# Editing a nanobody against a ribbon-helix-helix protein

A glutamate on one of the target's helices meets all three binding loops, or CDRs, of the starting nanobody. The target is a 56B-like ribbon-helix-helix domain-containing protein from Nostocaceae, and the binder is a VHH of 124 residues.

Target sequence: MTVANNEITEFTVVKGTIPKSLKIQFKVFCVKKNLEMSEVLETLIKQWIQTGATIPQLSSHLVQDELEEIKGYIPKNLKYQFKVLCKQKQVTMRSVLYALITKLMEKDSFRE

Starting binder sequence: EVQLVESGGGVVQPGRSLRLSCAASGFPIEYRYMHWVRQAPGKGLEWIGNIFFLGVVDYNPSLKSLVTISRDDSTNTLYLQMNSLRAEDTAIYYCAKSSPGVATGTNIPLLPYWGKGTLVTVSS

Predicted structure:
């Protein structure tokens, strides 16, 4: 009898800073797809790591919108991997999250 | 109504490969955690892995090198590819769906929707 170690997975916070309009768009996406924000943030980070941690480039844009915090809870070991890769690539976790959410919302609006 | 129907089980020789299917209806599998779980005779349930949004897969580390989980969103079908099968892989294989908001994981009691299973027997 083993209790699966995955049931003991410790979660920790990860934070991003994104424009208010993007945050609203992201929340609407999550509601429409019946997804939790933490689940999506975790998935975006996992995908980024699994596909080589390539830094997404945003098209030039002028952000006149108010910036807001977004947060989610992800496994502690995943955050550690994310942090190490961000350090190696000389970027911040916040900037990568912003880019990943932006790319997700661009893809979603194109498919609509 | 959520329905999950596994297929592709049968008798297979050790060392061979087998692909199982799970046809899902009543919901789009693209935006849900979909899991494979197995139960060997006389044993408890063993989580194999799951697939989620954007095709991100998590595996039981002890099985990671032996299995591949995939899906086809257009046919709403989940797949389990198993390679180099051994006698201990003999089990009933189930697909299961999480409720929304259930994190990735191996908490099997939090999987409210299960198929009836498909039997795989690895026998020489």
């Amino acid at each position: 009898m083993t209790v699966a170690n995955n049931e003991i997975t410790e979660f920790t916070v990860v934070k991003g800073t994104i424009p208010k309009s993007l945050k609203i768009q992201f929340k609407v996406f999550c509601v429409k797809k019946n997804l939790e924000m933490s689940e999506v943030l975790e998935t975006l980070i996992k995908q980024w790591i699994q596909t080589g941690a390539t830094i997404p480039q945003l098209s030039s844009h002028l952000v006149q919108d108010e910036l807001e915090e977004i947060k989610g809870y992800i496994p502690k070991n995943l955050k550690y991997q994310f942090k190490v890769l961000c350090k190696q690539k000389q970027v911040t976790m916040r900037s990568v999250l912003y880019a990943l959410i932006t790319k997700l919302m661009e893809k979603d609006s194109f498919r609509e | 109504e959520v329905q999950l129907v596994e297929s592709g089980g049968g008798v297979v020789q050790p060392g061979r490969s087998l692909r199982l299917s799970c046809a899902a209806s009543g919901f789009p599998i693209e935006y849900r955690y979909m899991h494979w779980v197995r139960q060997a005779p006389g044993k408890g349930l063993e989580w194999i892995g799951n697939i989620f949004f954007l095709g991100v897969v998590d595996y039981n580390p002890s099985l990671k090198s032996l299995v591949t989980i995939s899906r086809d969103d257009s046919t709403n079908t989940l797949y389990l590819q198993m390679n180099s099968l051994r006698a201990e892989d003999t089990a009933i294989y189930y697909c299961a769906k999480s409720s929304p908001g259930v994190a990735t994981g191996t908490n099997i009691p939090l999987l409210p929707y299960w198929g009836k299973g498909t039997l795989v027997t690895v026998s020489s």

All structures and binding outcomes here are computed predictions, untested by experiment. Numbering runs sequentially along each chain and follows no antibody scheme.

That glutamate is target E39. Around it, CDR1 lies against target K33 and L35, CDR2 follows the helix bearing target T43, K46 and Q47, and CDR3 reaches target N6, F11 and E42. Each design edits the working design, meaning the best binder so far, and is compared with it.

## Design 1: F52T

Q: What does F52T do to complex formation with the target?

A: Complex formation is predicted to be strongly disfavoured. Binder F52, in CDR2, rests against target L35, E39 and T43. With threonine, the binder cannot be placed reliably, so the new contacts are unknown. A small polar side chain probably cannot cover the surface that the ring does. F52 stays.

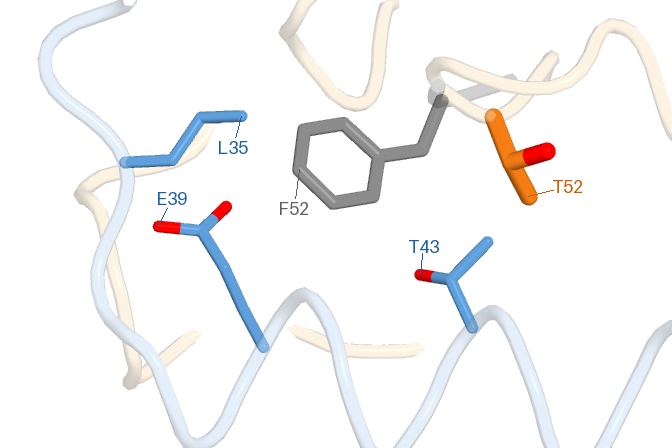
F52T is shown with the old side chain in gray, the new one in orange, and target L35, E39 and T43 in blue. Dashes in these pictures mark polar contacts in a single prediction; only those that persist from model to model count as bonds in the text.

## Design 2: T106S

Q: Would the T106S variant bind less well than the working design?

A: No, it is expected to bind about as well. Binder T106, in CDR3, hydrogen-bonds to target N6, whereas serine only grazes target T9. Binder Y33 also loses contact with target E39. These contacts seem to contribute little here, and the edit is not kept.

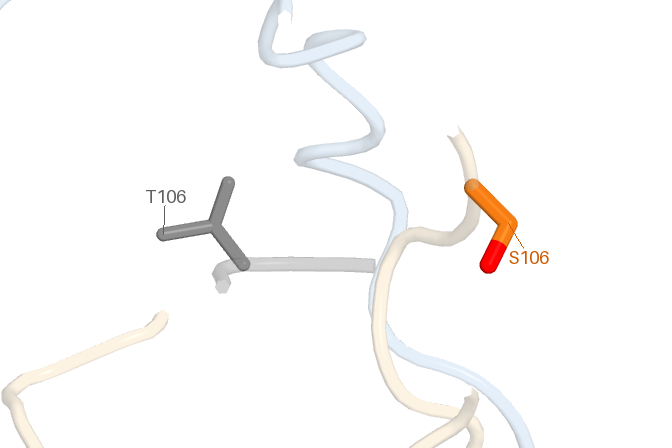
T106S is shown with the old binder laid onto the new pose and no target residue near enough to draw.

## Design 3: A103R

Q: Does A103R improve or worsen binding?

A: It greatly improves predicted binding. Binder A103, in CDR3, touches only target F11. Arginine retains that contact, lies along target S38 and E39, forms a salt bridge with target E42 and hydrogen-bonds to the backbone of target Y73. Its long stem and positive tip appear well matched to this acidic patch. A103R joins the working design.

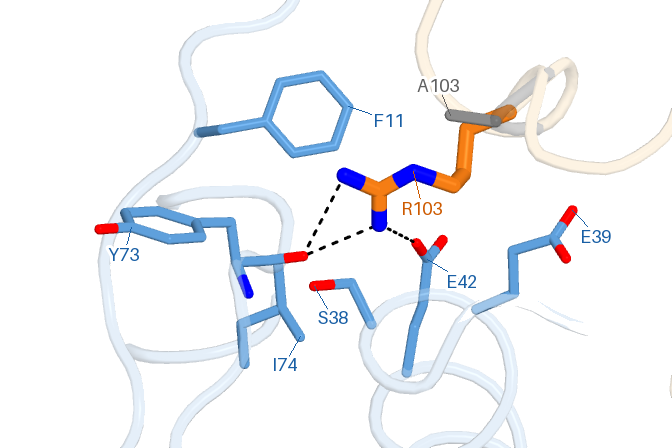
A103R is shown among target F11, S38, E39, E42, Y73 and I74.

## Design 4: L54S

Q: Is L54S an upgrade?

A: No, it is predicted to be a large downgrade. Binder L54, in CDR2, sits against target T43 and Q47. Serine still touches both, hydrogen-bonding to T43 and, through its backbone, to Q47.

Its neighbours rearrange: binder F53 trades target F29 for V40, binder V56 trades target T43 for Q50, and binder R32 loses its packing against target N34. The new hydrogen bonds probably cannot repay the loss of leucine's nonpolar bulk. L54 stays.

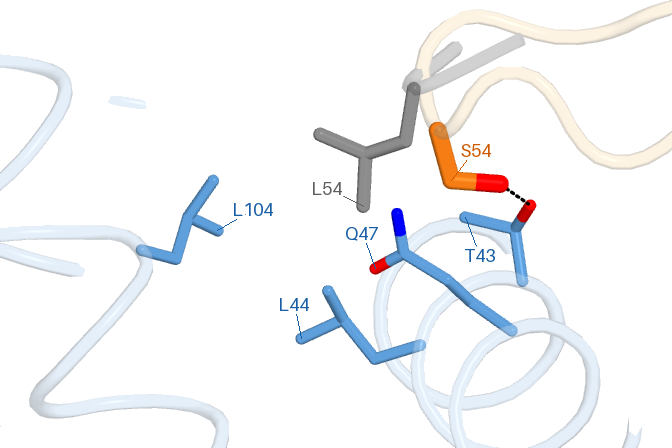
L54S is shown beside target T43, L44, Q47 and L104.

## Design 5: T106Q

Q: Does binding rise after T106Q?

A: No, predicted binding stays flat. In the current working design, binder T106 has no lasting contact with the target. The longer glutamine merely brushes target V3, N5 and N6, while binder R32 loses its hydrogen bond to the backbone of target K33. Extra reach seems to buy little, and the edit is dropped.

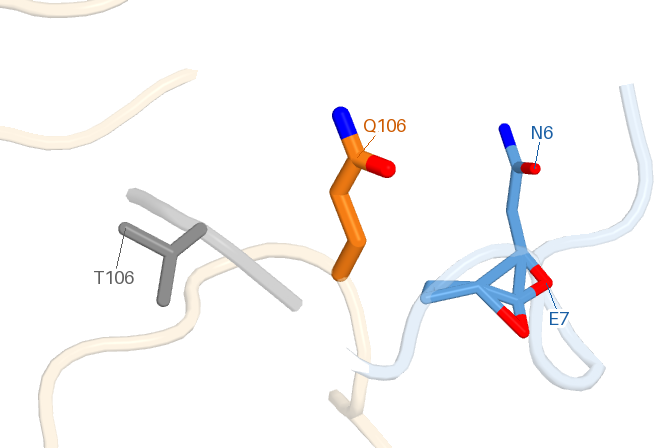
T106Q is shown near target N6 and E7, with the old binder laid onto the new pose.

## Design 6: P100E

Q: How would you characterise the effect of P100E?

A: Neutral: modelled binding is essentially unaltered. Proline and glutamate at this CDR3 position both touch target N34, which suggests that the contact does not need proline's rigid ring. The salt bridge between binder E30 and target R111 disappears without an evident net cost. P100 stays.

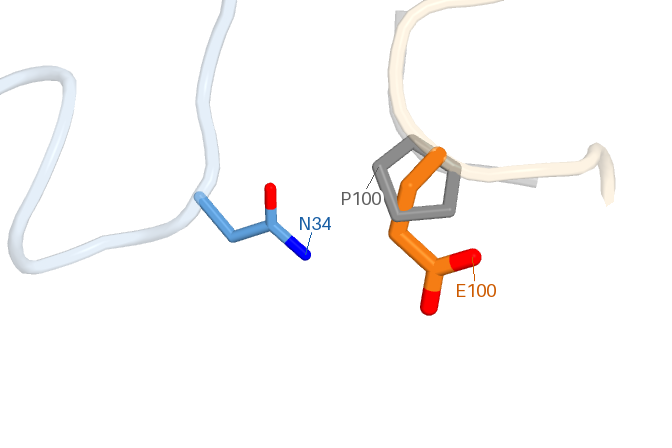
P100E is shown next to target N34.

## Design 7: R103N

Q: What outcome do you predict for complex formation after R103N?

A: Complex formation is predicted to be disfavoured. Asparagine hydrogen-bonds to target E42, but gives up arginine's salt bridge there, its packing against target F11, S38 and E39, and its bond to the backbone of target Y73. Polarity alone seems insufficient without length and charge. R103 stays.

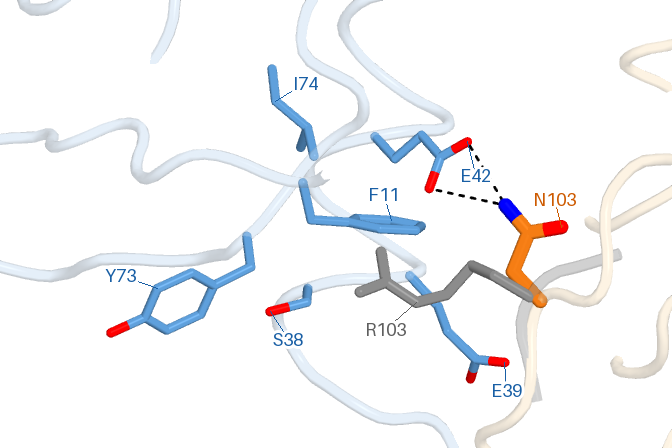
R103N is shown among target F11, S38, E39, E42, Y73 and I74.

## Design 8: Y31L

Q: Would the Y31L variant bind less well than the working design?

A: No, about as well, according to the prediction. Binder Y31, in CDR1, lies against target K33 and L35. Leucine keeps only K33, but binder F53 picks up target L35, which may compensate. Binder E30 loses its bridge to target R111, and binder R32 its backbone bond to target K33 and packing against N34. With no gain, Y31 stays.

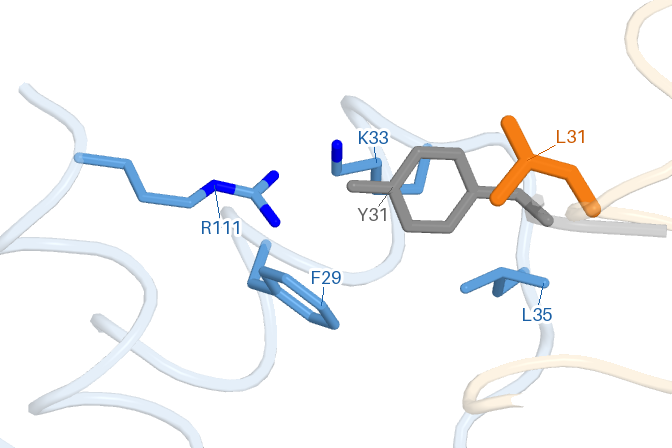
Y31L is shown with target F29, K33, L35 and R111.

## Design 9: E30W

Q: Can you tell whether E30W improves or worsens binding?

A: It sharply worsens predicted binding. Binder E30, in CDR1, forms a salt bridge with target R111, whereas tryptophan leans on target K33. Binder Y31 and R32 lose their packing against target L35 and N34 respectively, and binder F53 gains target V40.

Designs 6 and 8 lose the same bridge with little effect, so its loss is unlikely to be the whole explanation. The bulky ring may disturb how CDR1 sits. E30 stays.

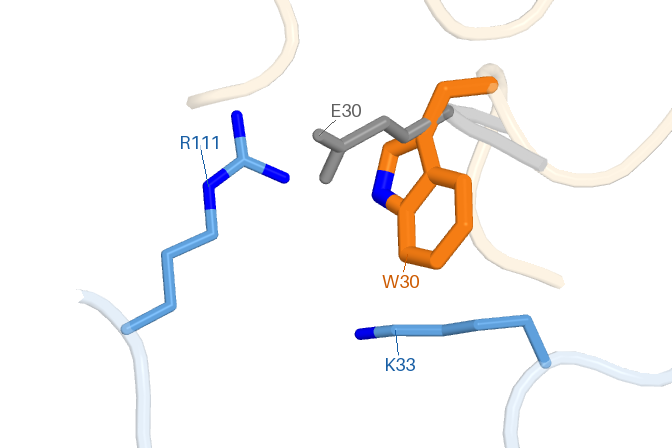
E30W is shown beside target K33 and R111.

## Design 10: F53M

Q: Is F53M an upgrade?

A: Yes, a predicted upgrade. Binder F53, in CDR2, meets a largely nonpolar patch formed by target F29, T43 and L104. Methionine keeps these partners and adds target V40, perhaps because a flexible chain fits the patch better than a rigid ring. Meanwhile, binder Y31 gains a hydrogen bond to target R111, and binder L54 loses target T43. The working design becomes A103R/F53M.

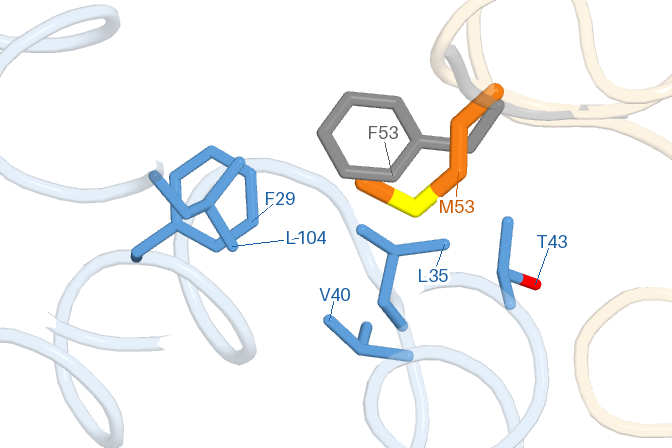
F53M is shown among target F29, L35, V40, T43 and L104.

## Design 11: D58I

Q: Does binding rise after D58I?

A: No, it is predicted to fall. Binder D58, in CDR2, both touches target K46 and forms a salt bridge with it. Isoleucine preserves the touch but cannot pair with the lysine's charge, which probably explains the decline. D58 stays.

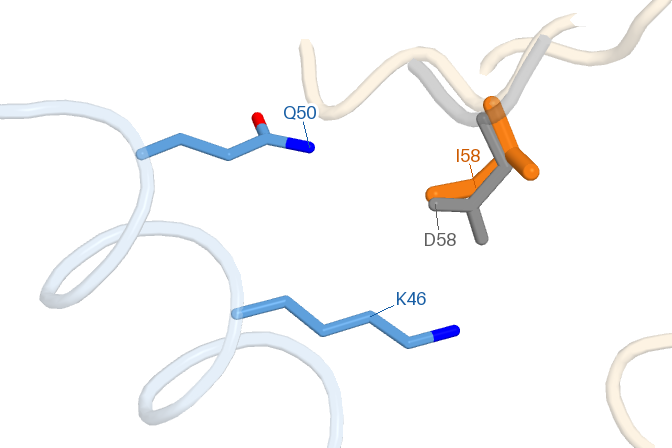
D58I is shown near target K46 and Q50.

## Design 12: L54E

Q: How would you characterise the effect of L54E?

A: Unfavourable: computed binding suffers. Binder L54 now contacts target Q47 and L104. Glutamate keeps Q47 and forms a salt bridge with target K107, but loses L104. As with serine, a new polar interaction seems a poor exchange for leucine, possibly because polar groups must shed water to enter the interface. L54 stays.

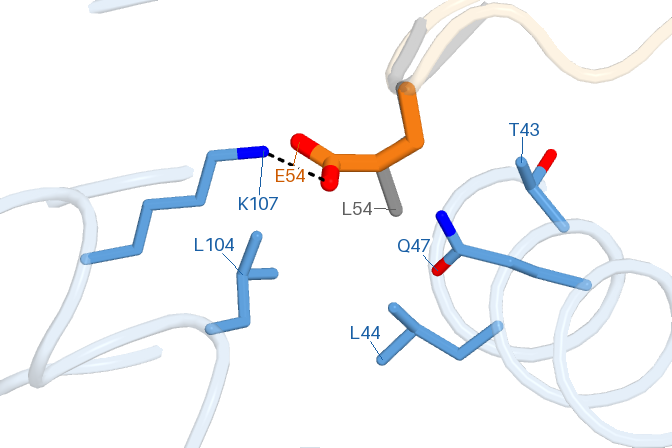
L54E is shown with target T43, L44, Q47, L104 and K107.

## Design 13: T106S

Q: What does T106S do to complex formation when added to A103R/F53M?

A: Complex formation is predicted to be favoured. Binder T106 only skims target E7, and serine only skims target N5, so the contacts do not explain the gain. The same edit is neutral in design 2, suggesting that its effect depends on the rest of the binder. T106S is carried forward.

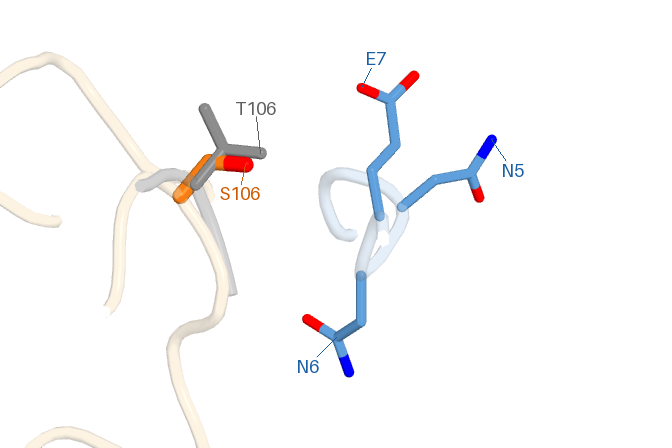
T106S is shown near target N5, N6 and E7.

## Design 14: D58L

Q: Would the D58L variant bind less well than the working design?

A: Yes, it is expected to bind far less well. The salt bridge from binder D58 to target K46 goes, and leucine finds no stable partner. Together with D58I, this points to a need for negative charge here. Isoleucine at least touches the lysine, which may soften its loss. D58 stays.

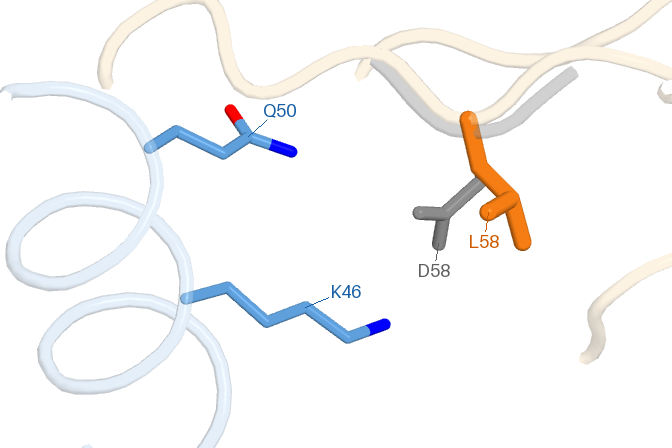
D58L is shown near target K46 and Q50.

## Design 15: P109G

Q: Does P109G improve or worsen binding?

A: Neither; the prediction looks neutral. Neither proline nor glycine at this CDR3 position keeps contact with the target, and the extra backbone freedom of glycine appears to matter little. P109 stays.

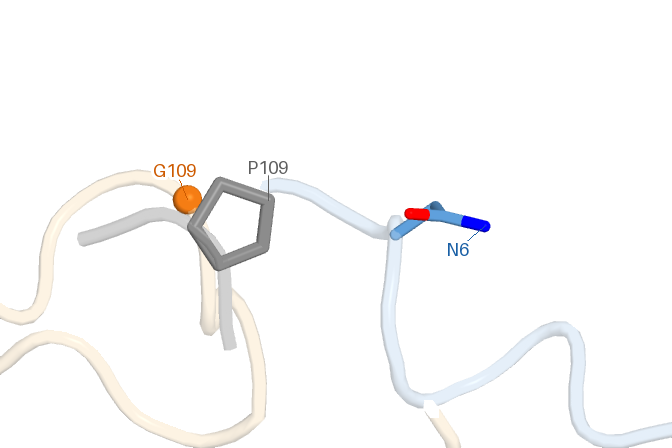
P109G is shown with target N6.

## Design 16: N107L

Q: Is N107L an upgrade?

A: No, a predicted downgrade. Binder N107, in CDR3, hydrogen-bonds to target N6. Leucine's side chain cannot do so and rests against target E7 instead. Although binder R103 gains a hydrogen bond to the backbone of target S38, a nonpolar group seems ill suited to this polar stretch. N107 stays.

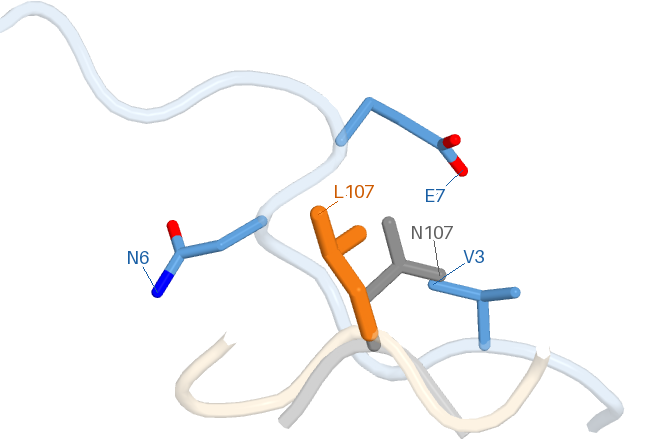
N107L is shown beside target V3, N6 and E7.

## Design 17: V56L

Q: Does binding rise after V56L?

A: No, modelled binding falls steeply. Binder V56, in CDR2, nestles against target T43, K46 and Q47. Leucine keeps T43 and K46 but loses Q47, and the bridge between binder D58 and target K46 breaks. The larger side chain may upset a close fit and, with it, the neighbouring charge pair. V56 stays.

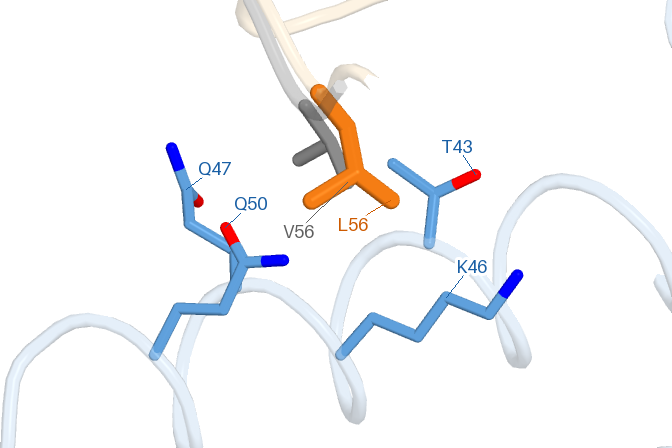
V56L is shown among target T43, K46, Q47 and Q50.

## The best design

The best design of the series is A103R/F53M/T106S. It is predicted to bind far better than the start, and its interface is modelled with confidence.

Final binder sequence: EVQLVESGGGVVQPGRSLRLSCAASGFPIEYRYMHWVRQAPGKGLEWIGNIFMLGVVDYNPSLKSLVTISRDDSTNTLYLQMNSLRAEDTAIYYCAKSSPGVRTGSNIPLLPYWGKGTLVTVSS

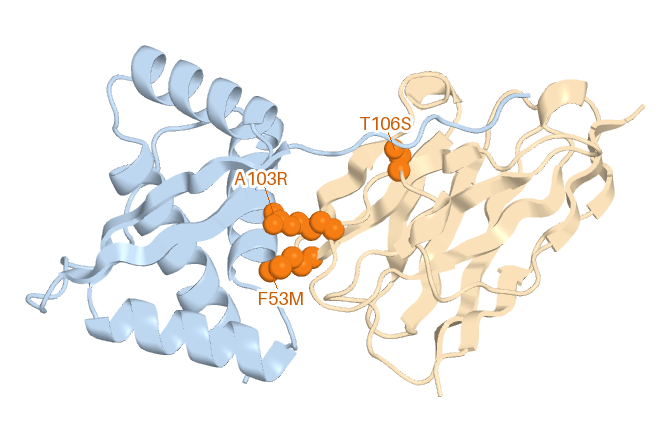
The whole final complex is shown with the target in pale blue, the binder in pale orange and the side chains changed by A103R/F53M/T106S as orange spheres.

## What this target wants from a binder

In CDR2, the predictions favour closely fitted nonpolar side chains around target T43: an aromatic ring at binder position 52, a flexible methionine at 53, leucine at 54 and a compact valine at 56. Beside them, they favour aspartate at 58 to pair with target K46.

In CDR3, they favour a long, positive arginine at binder position 103, reaching target E42 and the backbone of target Y73, and a hydrogen-bonding asparagine at 107, facing target N6. Serine at 106 is preferred in the A103R/F53M background, for reasons that remain unclear. In CDR1, glutamate at 30 is much preferred to tryptophan. Binder positions 31, 100 and 109 tolerate the replacements tried.

The predictions argue against a small polar residue at binder position 52, polar or acidic ones at 54, extra bulk at 30 or 56, short neutral ones at 103, and nonpolar ones at 58 or 107.